The target is large ribosomal subunit protein bL25 from Aliivibrio salmonicida.

Target sequence: MKFEAVVRTEQGKGASRRLRHAGKFPAIVYGGTEAPVSIELIHFDVINQMDKPEFYEAIELVIDGATVKVKPQDVQRHAFKPKVEHMDFIRI

Starting nanobody, numbered sequentially along the chain: QLQLVESGGGLVQAGGSMRLSCAASGSVADYMMGWHRQAPGKQRELVAAILEDRTFYDDSVKGRFTISRDNTKNTVYLQMNSLKVEDTAVYYCARYDLTKTSETYWGQGTQVTVSS

This is the structural model for those sequences.
């Protein structure tokens, strides 16, 4: 499974809140030989795949046209709504 | 210009412990900070990182290494326990910019040598 992602242009709680209001959520991609990068994902695209076992084994992120293989490491969810707040991906 | 200075490296026997320190000339509190290592003949790779209250580890060190920071001293630490010969590398401190328009700041590195 594959998701389109965009590198974030702004950091911080205000920027993250604006992303979530726009139907997106922040994520971090880290590990391997490259520096960590902060991205944004479309919430609808991701949440619809999160009930599938394949999601937790390996996924592909297309980050500004470049494909990166990753594994979800941690998911931060809203306390009372079925929403993803943040996600961590490790490069495989 | 941010400067990062690593210290605490040296020679240690396998199974031993060592703590690395990274003194920053500026704030570390609101940034993602990390440790990378470069073993002989290999590329530099992430070991651990910290952002706010969240920590991130490479699988090879999880459960043995702990990253932490002291924001009042602008210092990041890497506590390394149960050291293995495979942990022998130069360890670099980093402060990341997580946007595509910025650069990572690197220290000059500190050597860690684990002998059997």
């Amino acid at each position: 499974m594959k998701f389109e992602a965009v590198v974030r242009t702004e950091q911080g709680k205000g920027a993250s809140r604006r992303l979530r209001h726009a139907g997106k959520f922040p994520a971090i991609v880290y590990g391997g030989t490259e520096a960590p990068v902060s991205i944004e994902l479309i919430h609808f695209d991701v949440i619809n795949q999160m009930d599938k076992p394949e999601f937790y084994e390996a996924i592909e992120l297309v980050i500004d046209g470049a494909t990166v293989k990753v594994k979800p490491q941690d998911v931060q969810r809203h306390a009372f709504k079925p929403k993803v707040e943040h996600m961590d991906f490790i490069r495989i | 210009q941010l400067q990062l200075v690593e210290s605490g490296g040296g020679l240690v026997q396998a199974g031993g412990s060592m703590r690395l320190s990274c003194a920053a000339s500026g704030s570390v509190a609101d940034y993602m900070m990390g440790w990378h290592r470069q073993a002989p003949g290999k590329q530099r790779e992430l070991v651990a990182a910290i952002l706010e209250d969240r920590t991130f580890y490479d699988d090879s060190v999880k459960g043995r290494f702990t990253i932490s920071r002291d924001n009042t001293k602008n210092t990041v630490y890497l506590q390394m326990n149960s050291l293995k010969v495979e942990d022998t590398a130069v360890y670099y401190c980093a402060r990341y910019d997580l946007t595509k328009t910025s650069e990572t700041y690197w220290g000059q590195g500190t050597q860690v040598t684990v002998s059997s």

All structures and effects on binding described here are computed predictions, not laboratory measurements.

The first candidate carries L98D in CDR3. L98 rests against target I28, P36 and S38, with a backbone-to-backbone hydrogen bond to S38. The change is computed to be strongly unfavorable. No reliable pose emerges, probably because a charged carboxylate is costly to bury on this largely nonpolar patch.

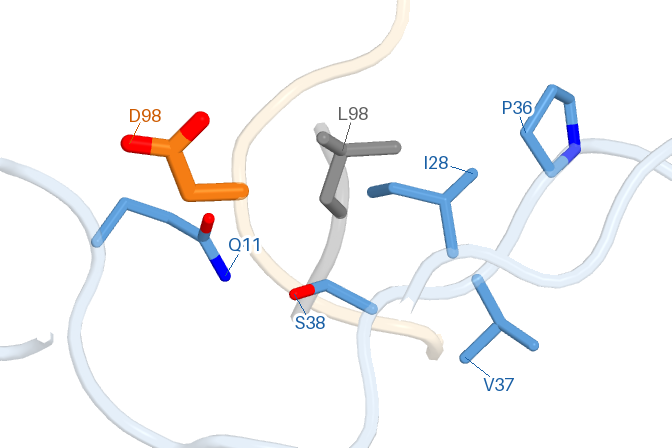
L98D overlaid on the parent pose, with the old side chain gray, the new one orange, and target Q11, I28, P36, V37 and S38 blue. Only one of the repeated predictions is pictured each time, with dashes for its possible hydrogen bonds; the discussion ignores those that don't recur across predictions.

Y96D replaces a CDR3 tyrosine that lies on target A35 and P36. This too is computed to be highly unfavorable. The binder's placement becomes uncertain, and aspartate presumably cannot cover these small nonpolar residues as the ring does.

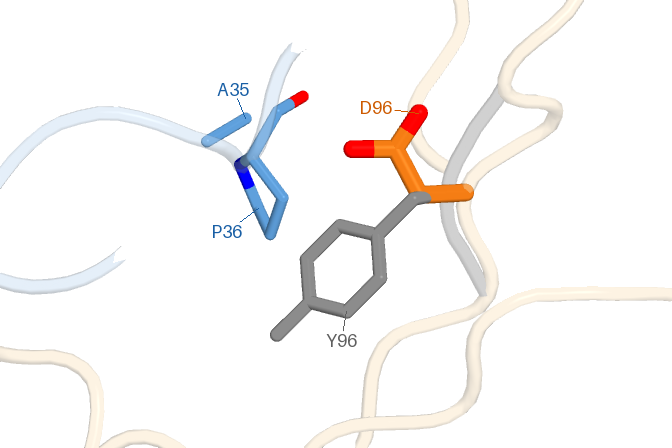
Y96D overlaid on the parent pose, beside target A35 and P36.

D97M alters the neighboring binder residue, which only grazes target P36. The computed effect is neutral, and the parent sequence stays. Methionine finds no lasting contact, suggesting that this side chain contributes little to the interface.

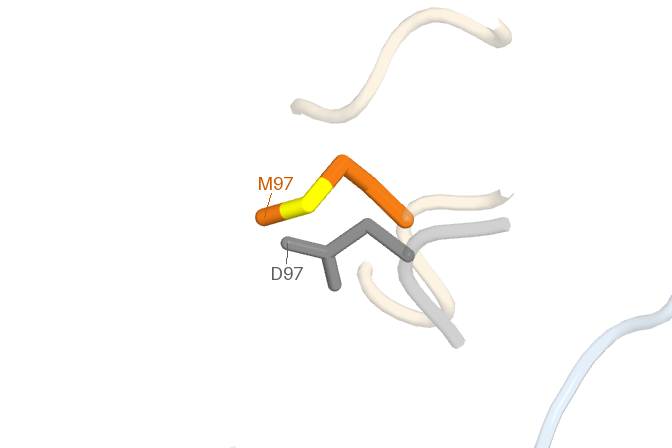
D97M, with no target residue near enough to draw.

F56H+L98I changes both the CDR2 phenylalanine on target Y30 and D88 and the leucine on target I28, P36 and S38. Together they are computed to be strongly unfavorable. The complex is too uncertain for contacts to be read. A more polar ring, a differently branched side chain, or both could be responsible.

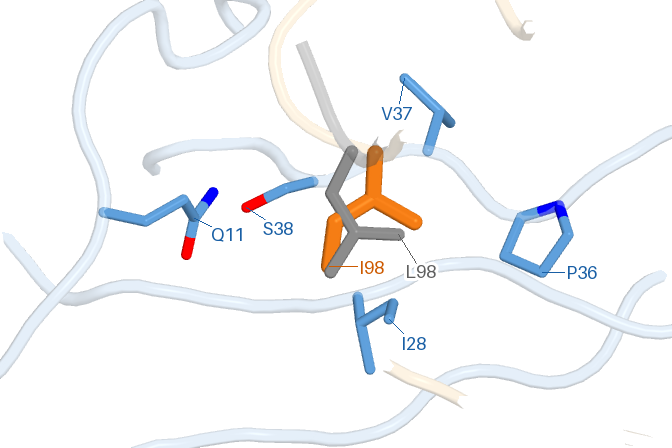
L98I with target Q11, I28, P36, V37 and S38.

In CDR1, M32F replaces a methionine touching target I28 and P36. The candidate is computed to be unfavorable. It has no dependable pose; perhaps a rigid ring fits poorly where a flexible chain can adapt.

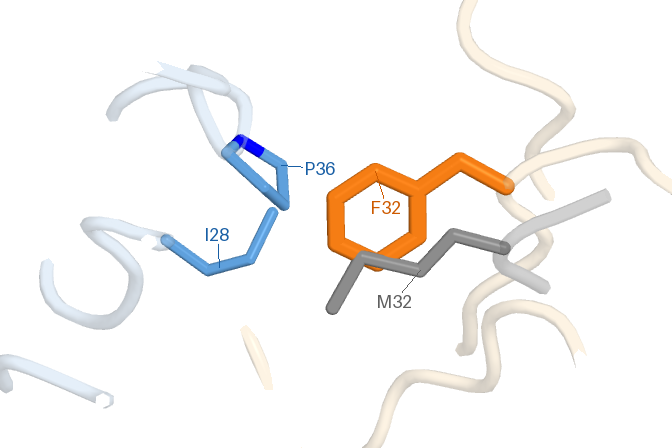
M32F beside target I28 and P36.

Y57F removes the hydroxyl from a CDR2 residue that brushes target Y30 and I90. The change is computed to be strongly favorable and enters the parent sequence. F57 makes the same marginal contacts, while binder R54 stops packing against target H86. These contacts do not explain the gain, though a less polar ring may be easier to accommodate at the interface edge.

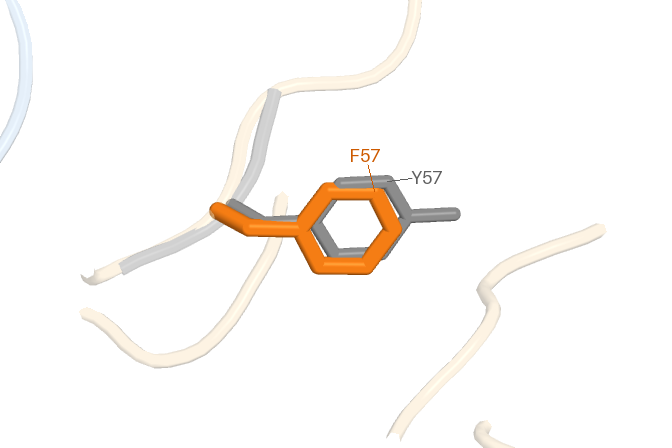
Y57F, with no target residue within drawing distance.

V28I+T101Q pairs a CDR1 position lacking stable target contact with a CDR3 threonine on target A35 and V37. The pair is computed to be favorable, and both changes are carried forward. Binder I28 still has no regular partner, whereas Q101 keeps the threonine's contacts and adds a hydrogen bond to the target A35 backbone. That bond may help, but neither change is tested alone.

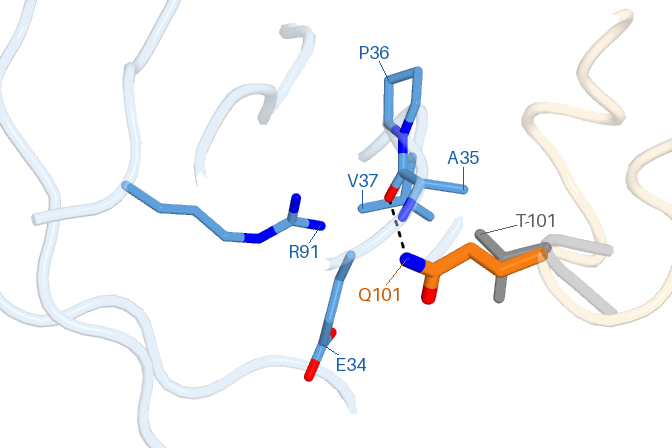
T101Q with target E34, A35, P36, V37 and R91.

Y96R returns to the tyrosine over target A35 and P36. Against the updated parent sequence, it is computed to be very unfavorable. The binder cannot be placed with confidence. Since both charges fare badly here, loss of the ring's packing is the likely common cause.

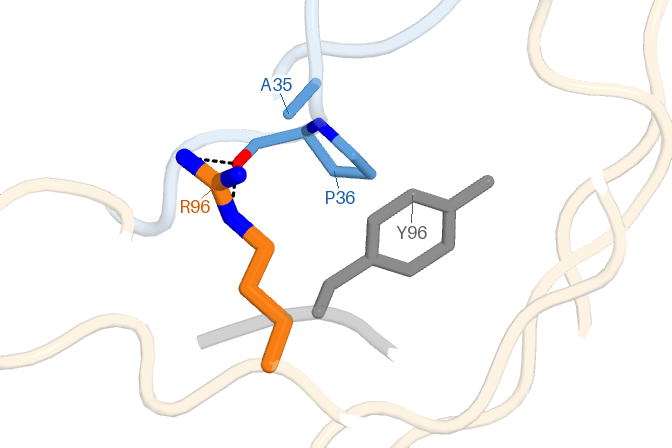
Y96R beside target A35 and P36.

Q101P replaces the glutamine that touches target A35 and V37 and hydrogen-bonds to the A35 backbone. Proline is computed to be favorable and joins the parent sequence. Only the V37 contact remains, so the hydrogen bond appears dispensable. The contacts alone do not account for the improvement; proline may stiffen CDR3 in a suitable shape.

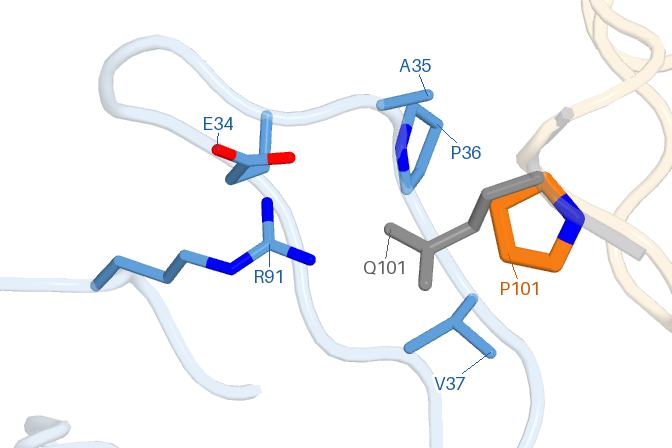
Q101P with target E34, A35, P36, V37 and R91.

R54L exchanges the CDR2 arginine that forms a salt bridge with target D88. The computed result is strongly unfavorable. Leucine merely skims target Q76, and the missing charge pair probably explains the cost.

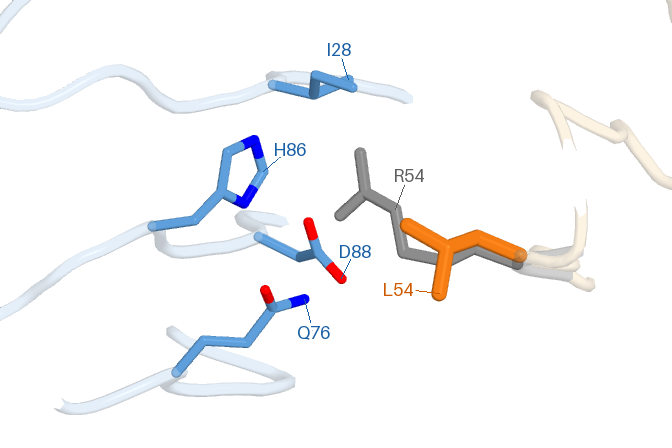
R54L with target I28, Q76, H86 and D88.

R54T puts a small polar residue in place of the same partner of target D88. This is computed to be unfavorable, though less so than leucine. Threonine holds no consistent contact, which suggests that polarity cannot substitute for arginine's reach and charge.

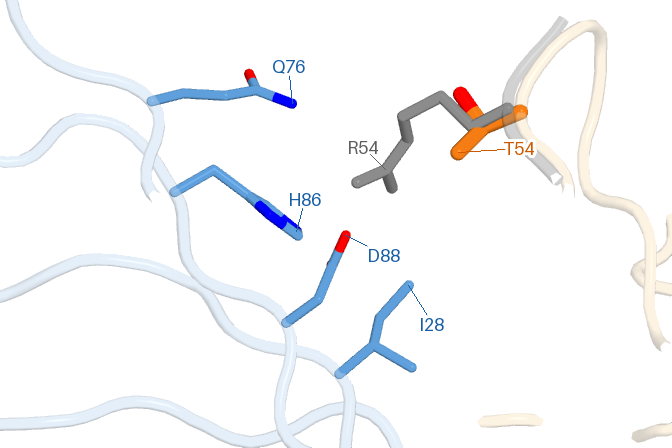
R54T with target I28, Q76, H86 and D88.

In L51I+L98V, CDR2 residue L51 starts out lightly touching target I28, while L98 lies on target P36 and V37 and bonds to the S38 backbone. The candidate is computed to be highly unfavorable. I51 grazes target Q11. V98 retains the leucine's interactions and adds packing on target Q11, I28 and S38, and binder F56 also reaches target I28. The added contacts leave the decline unexplained.

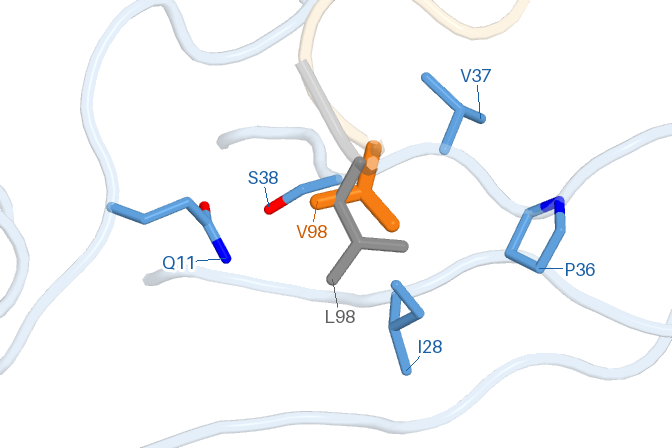
L98V from the paired change, with target Q11, I28, P36, V37 and S38.

M32A+P101T replaces the methionine on target P36 and the proline on target V37. The combination is computed to be strongly unfavorable. Neither new residue keeps a stable contact, binder L98 leaves target V37, and binder T99 leaves target Q11. In CDR2, R54 gains a hydrogen bond to target Q76 and packing on H86, and F56 meets target I28. The binder seems to shift at the expense of CDR3, although the effect cannot be assigned to either change.

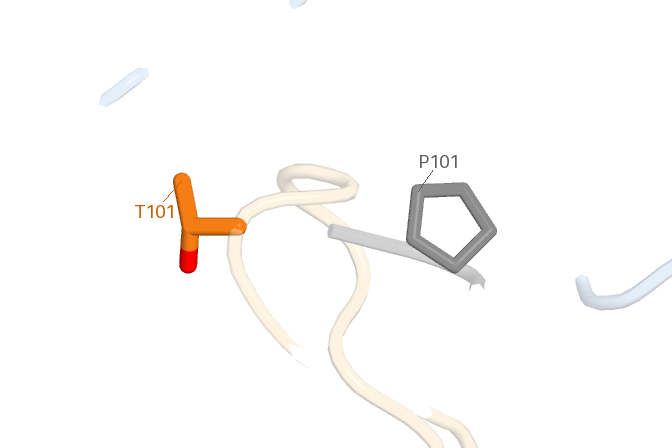
P101T with the parent binder overlaid on the new pose and no target residue close enough to show.

L98V now comes alone, replacing the leucine that contacts target P36, V37 and the S38 backbone. It is computed to be unfavorable, though milder than L51I+L98V, implying that L51I adds a cost in that pair. Valine again keeps the backbone bond and touches target Q11, I28, P36, V37 and S38. Its shorter, beta-branched side chain may fit less well despite having more neighbors.

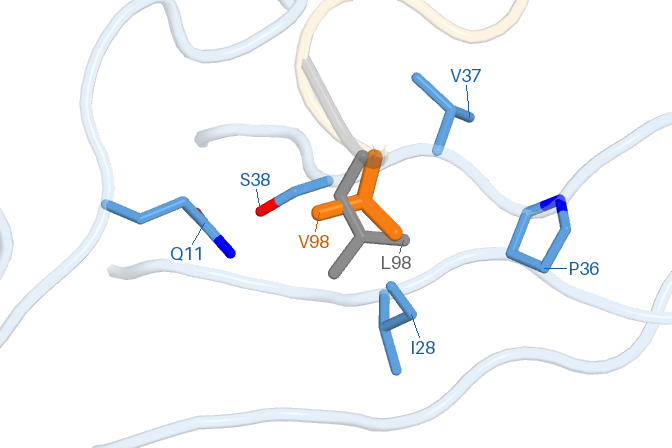
L98V alone, with target Q11, I28, P36, V37 and S38.

M32Y+R54T alters the methionine on target P36 and the arginine paired with target D88. The computed outcome is very unfavorable, and no trustworthy pose results. R54T alone costs less, so the tyrosine probably adds a penalty, consistent with the result for phenylalanine at that position.

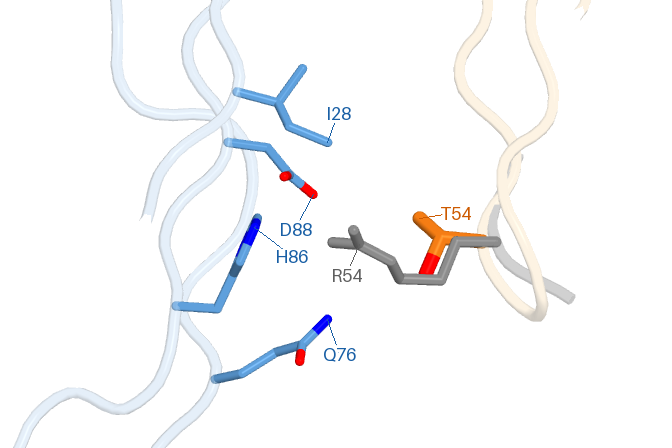
R54T overlaid on the parent pose, with target I28, Q76, H86 and D88.

F56V removes the ring that sits against target Y30 and D88. The change is computed to be strongly unfavorable. Valine touches both, along with target I28. Binder E52 gains a hydrogen bond to the target G12 backbone, and R54 engages target Q76 and H86. However, L98 loses its backbone bond to target S38, and T99 parts from target R8 and Q11. The smaller residue may let the binder settle differently, pulling CDR3 out of position.

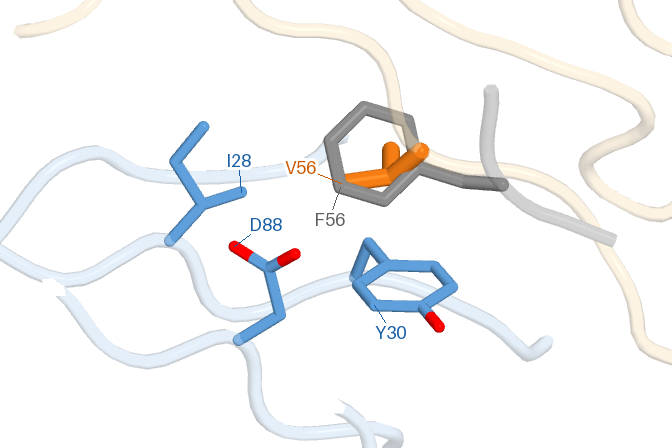
F56V with target I28, Y30 and D88.

M32E introduces a charge where methionine meets target P36. It is computed to be highly unfavorable. Glutamate only brushes target Q11, while binder L51 moves against target I28 and P36 and binder E52 hydrogen-bonds to target H86. A carboxylate likely suits this nonpolar spot poorly, and the new contacts do not appear to compensate.

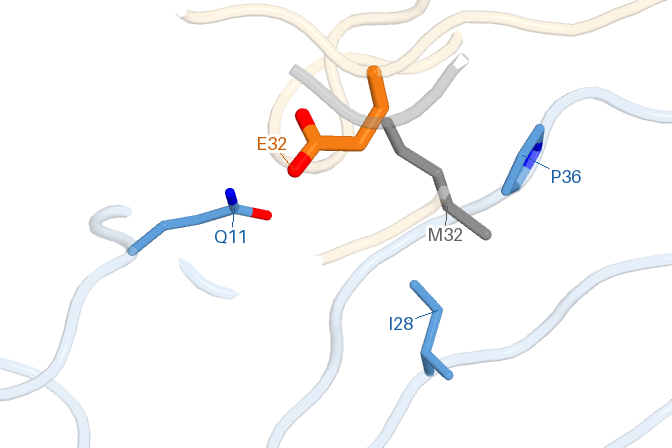
M32E with target Q11, I28 and P36.

The best design overall is V28I+Y57F+T101P relative to the start. It is computed to be far more favorable than the starting nanobody, and its interface is predicted with confidence.

Final sequence: QLQLVESGGGLVQAGGSMRLSCAASGSIADYMMGWHRQAPGKQRELVAAILEDRTFFDDSVKGRFTISRDNTKNTVYLQMNSLKVEDTAVYYCARYDLTKPSETYWGQGTQVTVSS

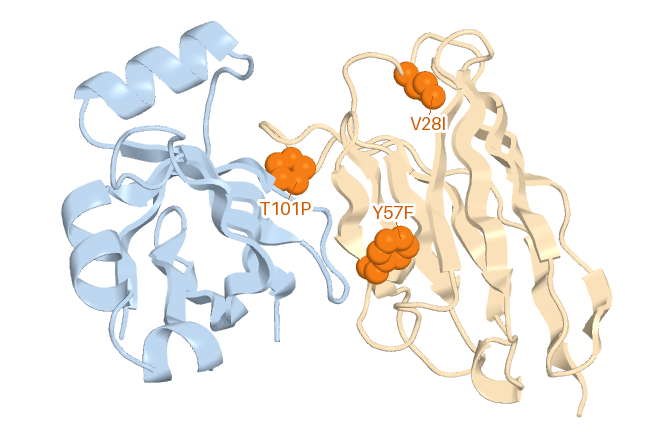
The whole final complex, with the target pale blue, the binder pale orange, and side chains that differ from the start as orange spheres.

The predictions favor a binder that covers target A35, P36 and V37 with well-fitted, largely nonpolar side chains: methionine at 32, tyrosine at 96, proline at 101, and leucine at 98, whose backbone bonds to target S38. In CDR2 they favor arginine at 54 for the salt bridge to target D88, phenylalanine at 56 against target Y30 and D88, and phenylalanine over tyrosine at 57.

Other modelled contacts come from positions that are never varied. Binder T99 lies on target R8, T9 and Q11. In the framework, Q43 touches target T33, L46 covers target Y30 and G31 and bonds to the G32 backbone, and K62 hydrogen-bonds to target Q73.

The predictions disfavor an acidic residue at binder position 32 or 98, either charge at 96, an aromatic ring at 32, valine at 56 or 98, and loss of the arginine at 54. Extra contacts alone are a poor guide, as several candidates gain them and are still computed to be unfavorable.